# Fitting a minibinder to the helical face of a DUF2325 protein

The surface covered by this binder was a mostly helical patch of leucines and charged side chains on a DUF2325 domain-containing protein from Bacillaceae. Every structure here was predicted, and every verdict on binding was computed from those models rather than measured.

Target sequence: MCTIAIIGGSRESSIKKYVESRGVTILFHDGKMNRPSSKYRSMIRKADVVTLMIDALNHNSMKTARGIAKELKKPLVYTKGKGITLAIDLSLLEYEKQK

Starting binder, 83 residues: MKMSRREIRRQARRVLRKAKKAGGGSSPAALRLVRRSVKKFKKKHGSKNSKSTVLFALFLIRLARGSPASKEIRKVVVKTLEQ

The target's Leu86, Leu90, Leu92 and Leu93 formed a greasy strip, accompanied by acidic Asp89 and Glu96 and basic Arg22, Lys97 and Lys99. The binder met it mainly with its third and fourth helices. Each mutant was compared with the parent, meaning the best design up to that point.

## Helix 3 and the loop before it

The first mutant carried isoleucine in place of Leu60, a binder residue in helix 3 with no steady target contact. Predicted binding was essentially unchanged, and the parent stayed. Isoleucine found no partner either, which probably explains the indifference.

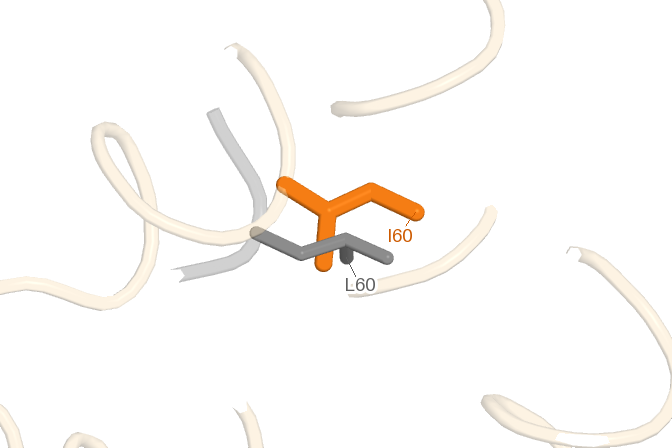
Isoleucine in place of Leu60, with the old side chain gray and the new one orange; target residues, blue in other close-ups, are too distant to appear. Here and below, any dashes link polar atoms that lie close in one sampled model; a bond that most other predictions lack is treated as absent in the text.

Aspartate went in place of Asn49, a loop residue that grazed the target's Leu86. This was predicted to weaken binding. The mutant could not be placed reliably on the target, and so faint an original contact does not explain the loss.

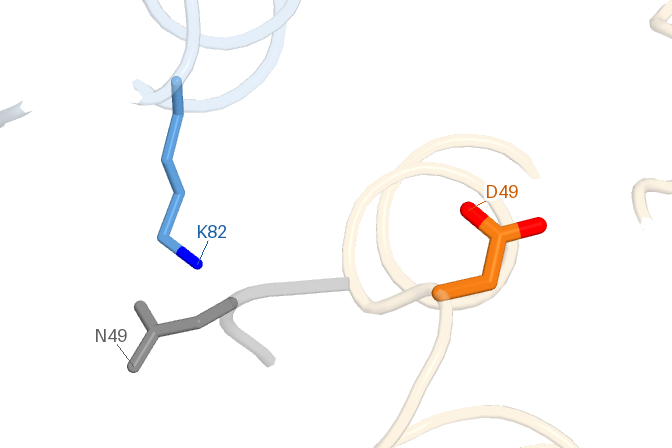
Aspartate in place of Asn49, laid onto the parent's pose near the target's Lys82.

Glycine in place of Asn49 came with glutamine in place of Arg62, which had hydrogen-bonded to the backbone of the target's Arg22 and formed a salt bridge with its Glu96. Predicted binding held level, and neither replacement was kept. Gly49 brushed the target's Leu86 and Gln62 only just reached its Arg22, suggesting that the arginine's polar links were dispensable.

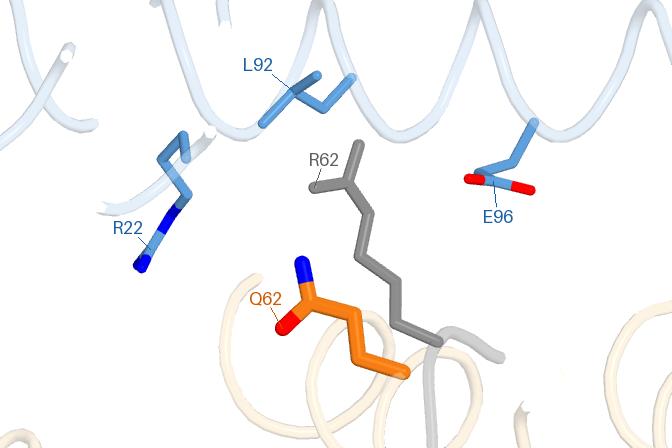
Glutamine in place of Arg62, with the target's Arg22, Leu92 and Glu96.

## The leucine strip and its charged end

Next came asparagine in place of Arg65 and glutamine in place of Glu82, whose original side chains formed salt bridges with the target's Glu96 and Lys97, respectively. The pair was predicted to weaken binding. No dependable complex emerged; losing both charge pairs at once may have been too costly.

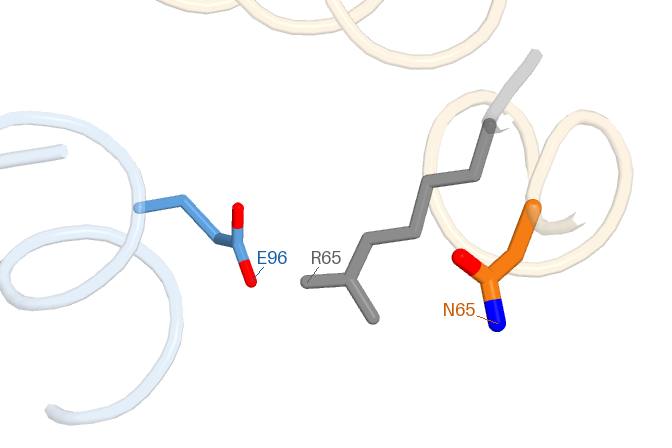
Asparagine in place of Arg65, beside the target's Glu96.

Another mutant combined glutamate in place of Lys48, which skimmed the target's Leu90, with phenylalanine in place of Leu58, which rested against its Asp89 and Leu92. Binding was predicted to weaken, and the bound arrangement was uncertain. Either the reversed charge or the bulkier ring could have been responsible.

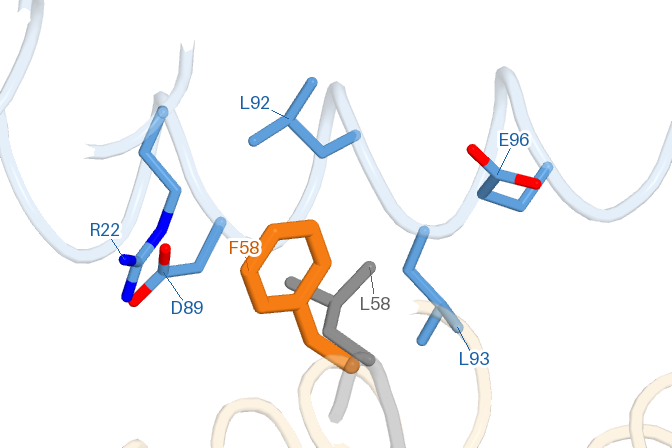
Phenylalanine in place of Leu58, among the target's Arg22, Asp89, Leu92, Leu93 and Glu96.

In helix 4, lysine went in place of Arg74, which lay against the target's Lys99 and hydrogen-bonded to its backbone. The replacement was predicted to strengthen binding, and this mutant became the parent. Lys74 bonded to the backbone of both Glu96 and Lys99 on the target, although the binder's Leu58 lost its packing with the target's Asp89, and its Leu81 with the target's Leu93. A compact ammonium group may better suit the carbonyls exposed where the target's helix ends.

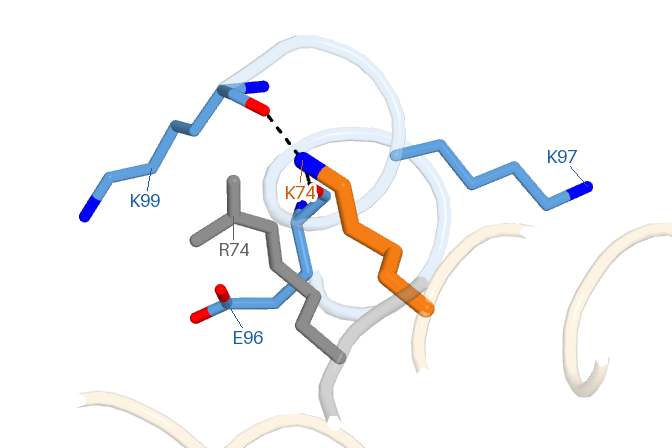
Lysine in place of Arg74, with the target's Glu96, Lys97 and Lys99.

Aspartate was then put in place of Leu58, which still leaned on the target's Leu92. Predicted binding weakened sharply, leaving no trustworthy pose. The likely cost was replacing a hydrophobic contact with a negative charge near the target's acidic Asp89 and Glu96.

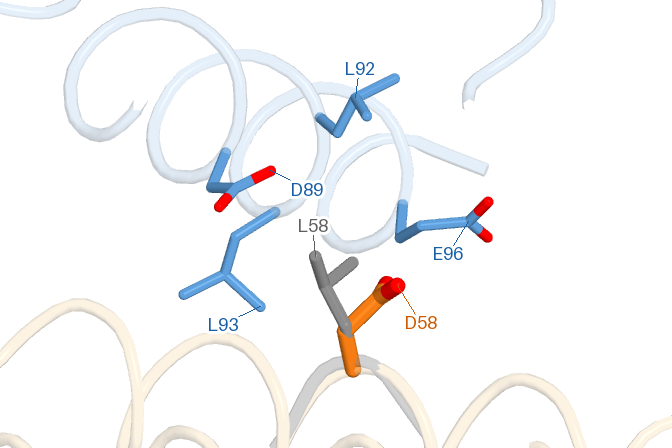
Aspartate in place of Leu58, laid onto the parent's pose by the target's Asp89, Leu92, Leu93 and Glu96.

Lysine in place of Ala57 accompanied phenylalanine in place of Ile61. Both old residues lightly touched the target's Leu93, and Ile61 also its Glu96. Together the replacements were predicted to weaken binding greatly. The model gave no convincing fit, perhaps because there was too little room for larger side chains.

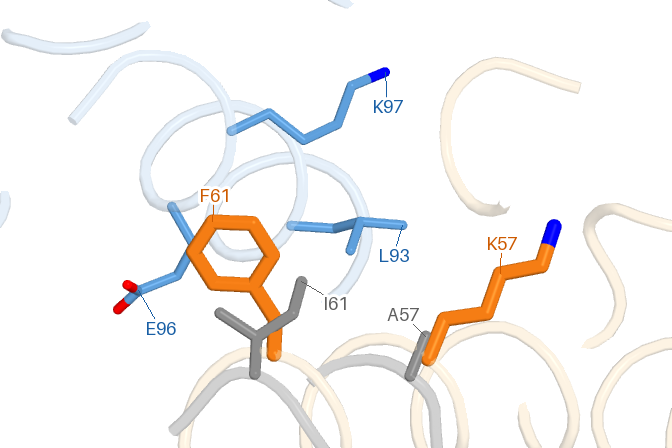
Phenylalanine in place of Ile61 and lysine in place of Ala57, with the target's Leu93, Glu96 and Lys97.

## Where helix 2 leads into helix 3

Glutamine in place of His45 altered a helix 2 position that had no lasting contact with the target. It was predicted to weaken binding. Gln45 made no lasting contact either, so the interface offers no explanation.

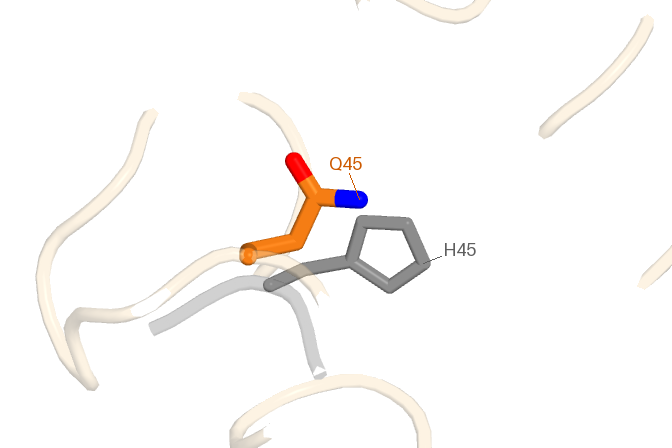
Glutamine in place of His45, with no target residue near enough to draw.

Histidine went in place of Lys51, which hydrogen-bonded to the target's Thr85 and sat against its Leu86. Predicted binding strengthened, and His51 joined Lys74 in the parent. The histidine hydrogen-bonded to the target's Tyr18 and Asp89 while nestling against its Thr85, Leu86 and Asp89. A small, rigid ring that can both donate and accept hydrogen bonds plausibly suited this partly polar corner.

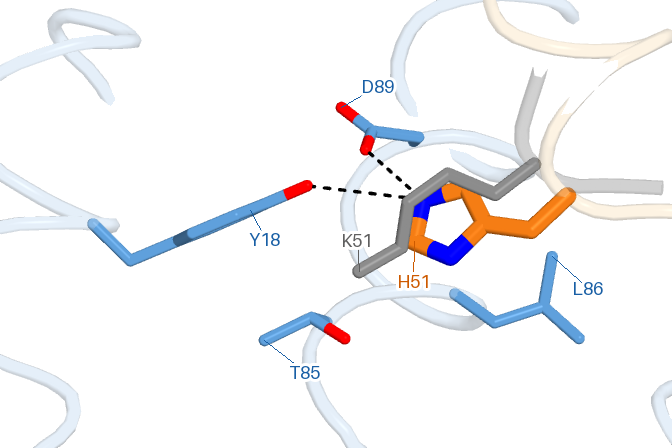
Histidine in place of Lys51, with the target's Tyr18, Thr85, Leu86 and Asp89.

Tyrosine in place of His51 changed that same corner, alongside asparagine in place of Ile61, which pressed on the target's Glu96. The prediction was much weaker binding, with no well-defined complex. Tyrosine may have been too large, or asparagine too polar; the two effects could not be separated.

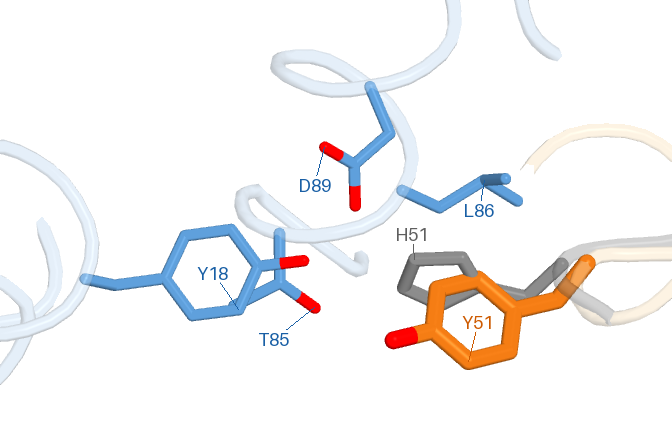
Tyrosine in place of His51, laid onto the parent's pose by the target's Tyr18, Thr85, Leu86 and Asp89.

## Around the target's Arg22, Glu96 and Lys97

In helix 1, asparagine went in place of Arg5, which lay against the target's Arg22 despite their shared positive charge. Predicted binding hardly moved, so the parent was retained. Asn5 hydrogen-bonded to that target arginine, but trading repulsion for a neutral partner apparently was not enough.

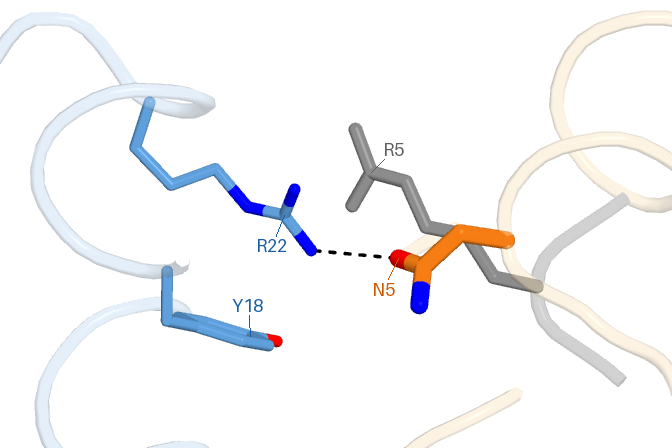
Asparagine in place of Arg5, near the target's Tyr18 and Arg22.

Tyrosine was tried in place of Arg62, which in this parent simply rested on the target's Glu96. With no appreciable change in predicted binding, it was left behind. Tyr62 kept that contact and the binder's Lys74 also settled against the glutamate, suggesting that position 62 did not need a charge.

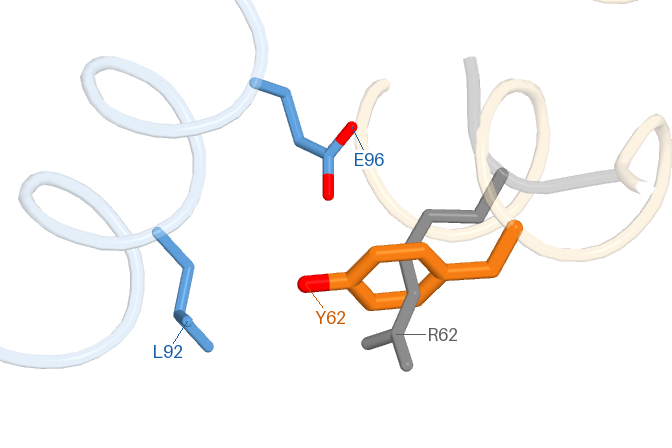
Tyrosine in place of Arg62, with the target's Leu92 and Glu96.

Lysine in place of Arg65 altered a loop residue that formed a salt bridge with the target's Glu96 but sat near its positive Lys99. Binding was predicted to stay about the same, and the parent stood. Lys65 preserved the bridge without the close like-charge approach, which had presumably cost little.

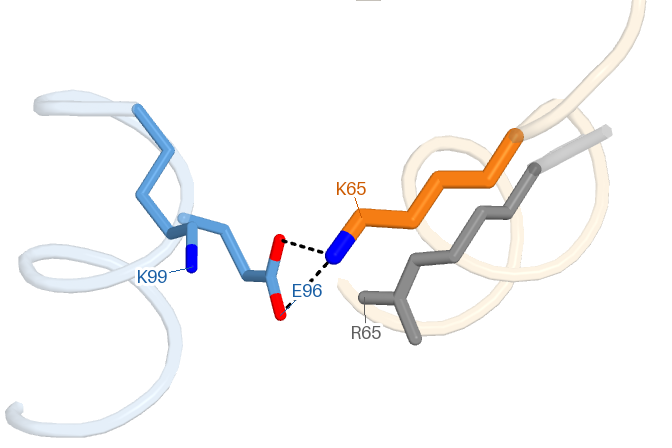
Lysine in place of Arg65, with the target's Glu96 and Lys99.

Valine in place of that same Arg65 was paired with isoleucine in place of Val78, which touched the target's Lys97. The predicted effect on binding was neutral, and the mutant was set aside. Ile78 maintained the packing while Val65 had no steady partner, so the salt bridge was either expendable or offset by the isoleucine.

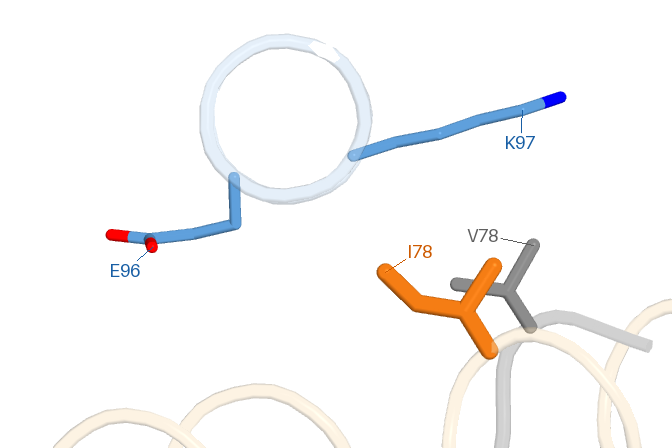
Isoleucine in place of Val78, beside the target's Glu96 and Lys97.

Isoleucine in place of Val78 appeared again, now with glutamate in place of Arg5; the old residues faced the target's Lys97 and Arg22, respectively. This combination was predicted to strengthen binding, and both replacements entered the parent. Glu5 formed a salt bridge with the target's Arg22, whose backbone regained a hydrogen bond from the binder's Arg62, while Ile78 packed as valine had. Turning repulsion into attraction is a plausible reason, though glutamate was never tested alone.

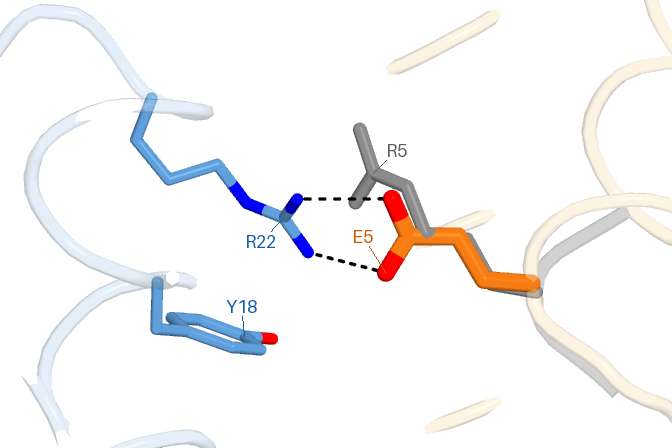
Glutamate in place of Arg5, near the target's Tyr18 and Arg22.

Lysine went in place of Ile61, which lay along the target's Glu96. Predicted binding became far weaker. Lys61 still touched that glutamate and even hydrogen-bonded to its backbone, but the binder's Leu58 lost the packing it had recovered with the target's Asp89. The binder's Arg65 also no longer approached the target's Lys99. Partly burying a charge probably cost more than the new bond repaid.

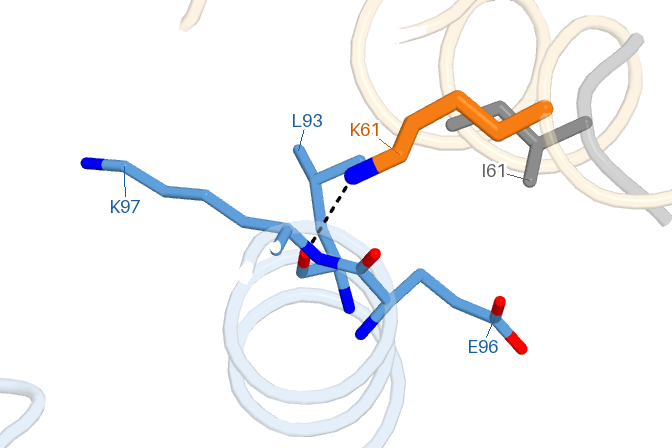
Lysine in place of Ile61, with the target's Leu93, Glu96 and Lys97.

Tyrosines went in place of both Arg62, which bonded to the target's Glu96 and Arg22 backbone, and Glu82, which paired with its Lys97. Predicted binding remained comparable, and neither was adopted. Tyr62 rested on the target's Glu96 and Tyr82 grazed its Leu93 and Glu94, so these two salt bridges seemed replaceable.

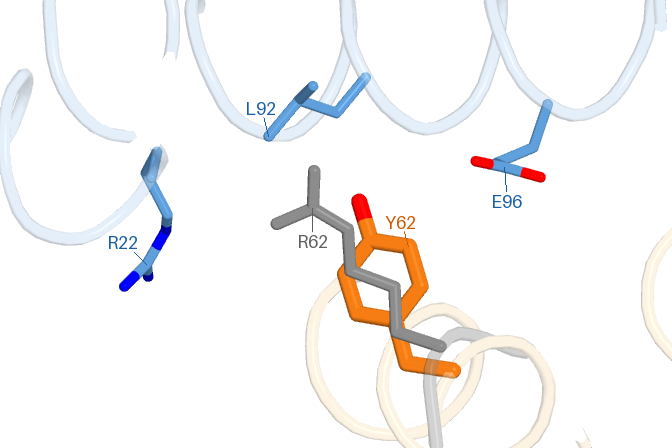
Tyrosine in place of Arg62, with the target's Arg22, Leu92 and Glu96.

## The whole interface

The best design carried glutamate in place of Arg5, histidine in place of Lys51, lysine in place of Arg74 and isoleucine in place of Val78. It was predicted to bind far more strongly than the starting binder, through a confidently modelled interface.

Final sequence: MKMSEREIRRQARRVLRKAKKAGGGSSPAALRLVRRSVKKFKKKHGSKNSHSTVLFALFLIRLARGSPASKEIKKVVIKTLEQ

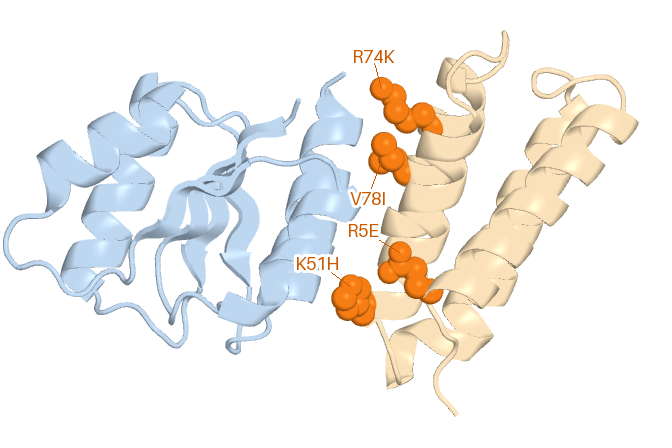
The final complex, with the target pale blue, the binder pale orange and side chains that differ from the start as orange spheres.

The predictions favored a binder with an aliphatic centre, where Val54, Leu55, Leu58 and Ile61 covered the target's leucine strip and neighbouring acids. Charge at binder position 58 or 61 was the clearest thing to avoid. Mutants with phenylalanine at either, or asparagine at 61, also fared poorly, though each carried a second replacement. Further out, Asp49 and Gln45 were disfavored for unclear reasons.

Around that centre, the predictions favored well-matched polar groups: histidine at 51 for the target's Tyr18 and Asp89, and lysine at 74 for the backbone at its helix end. They also favored glutamate at 5, opposite the target's Arg22, together with isoleucine at 78 against its Lys97. Binder positions 62, 65 and 82 were more forgiving, although removing the charges at 65 and 82 together was predicted to weaken binding.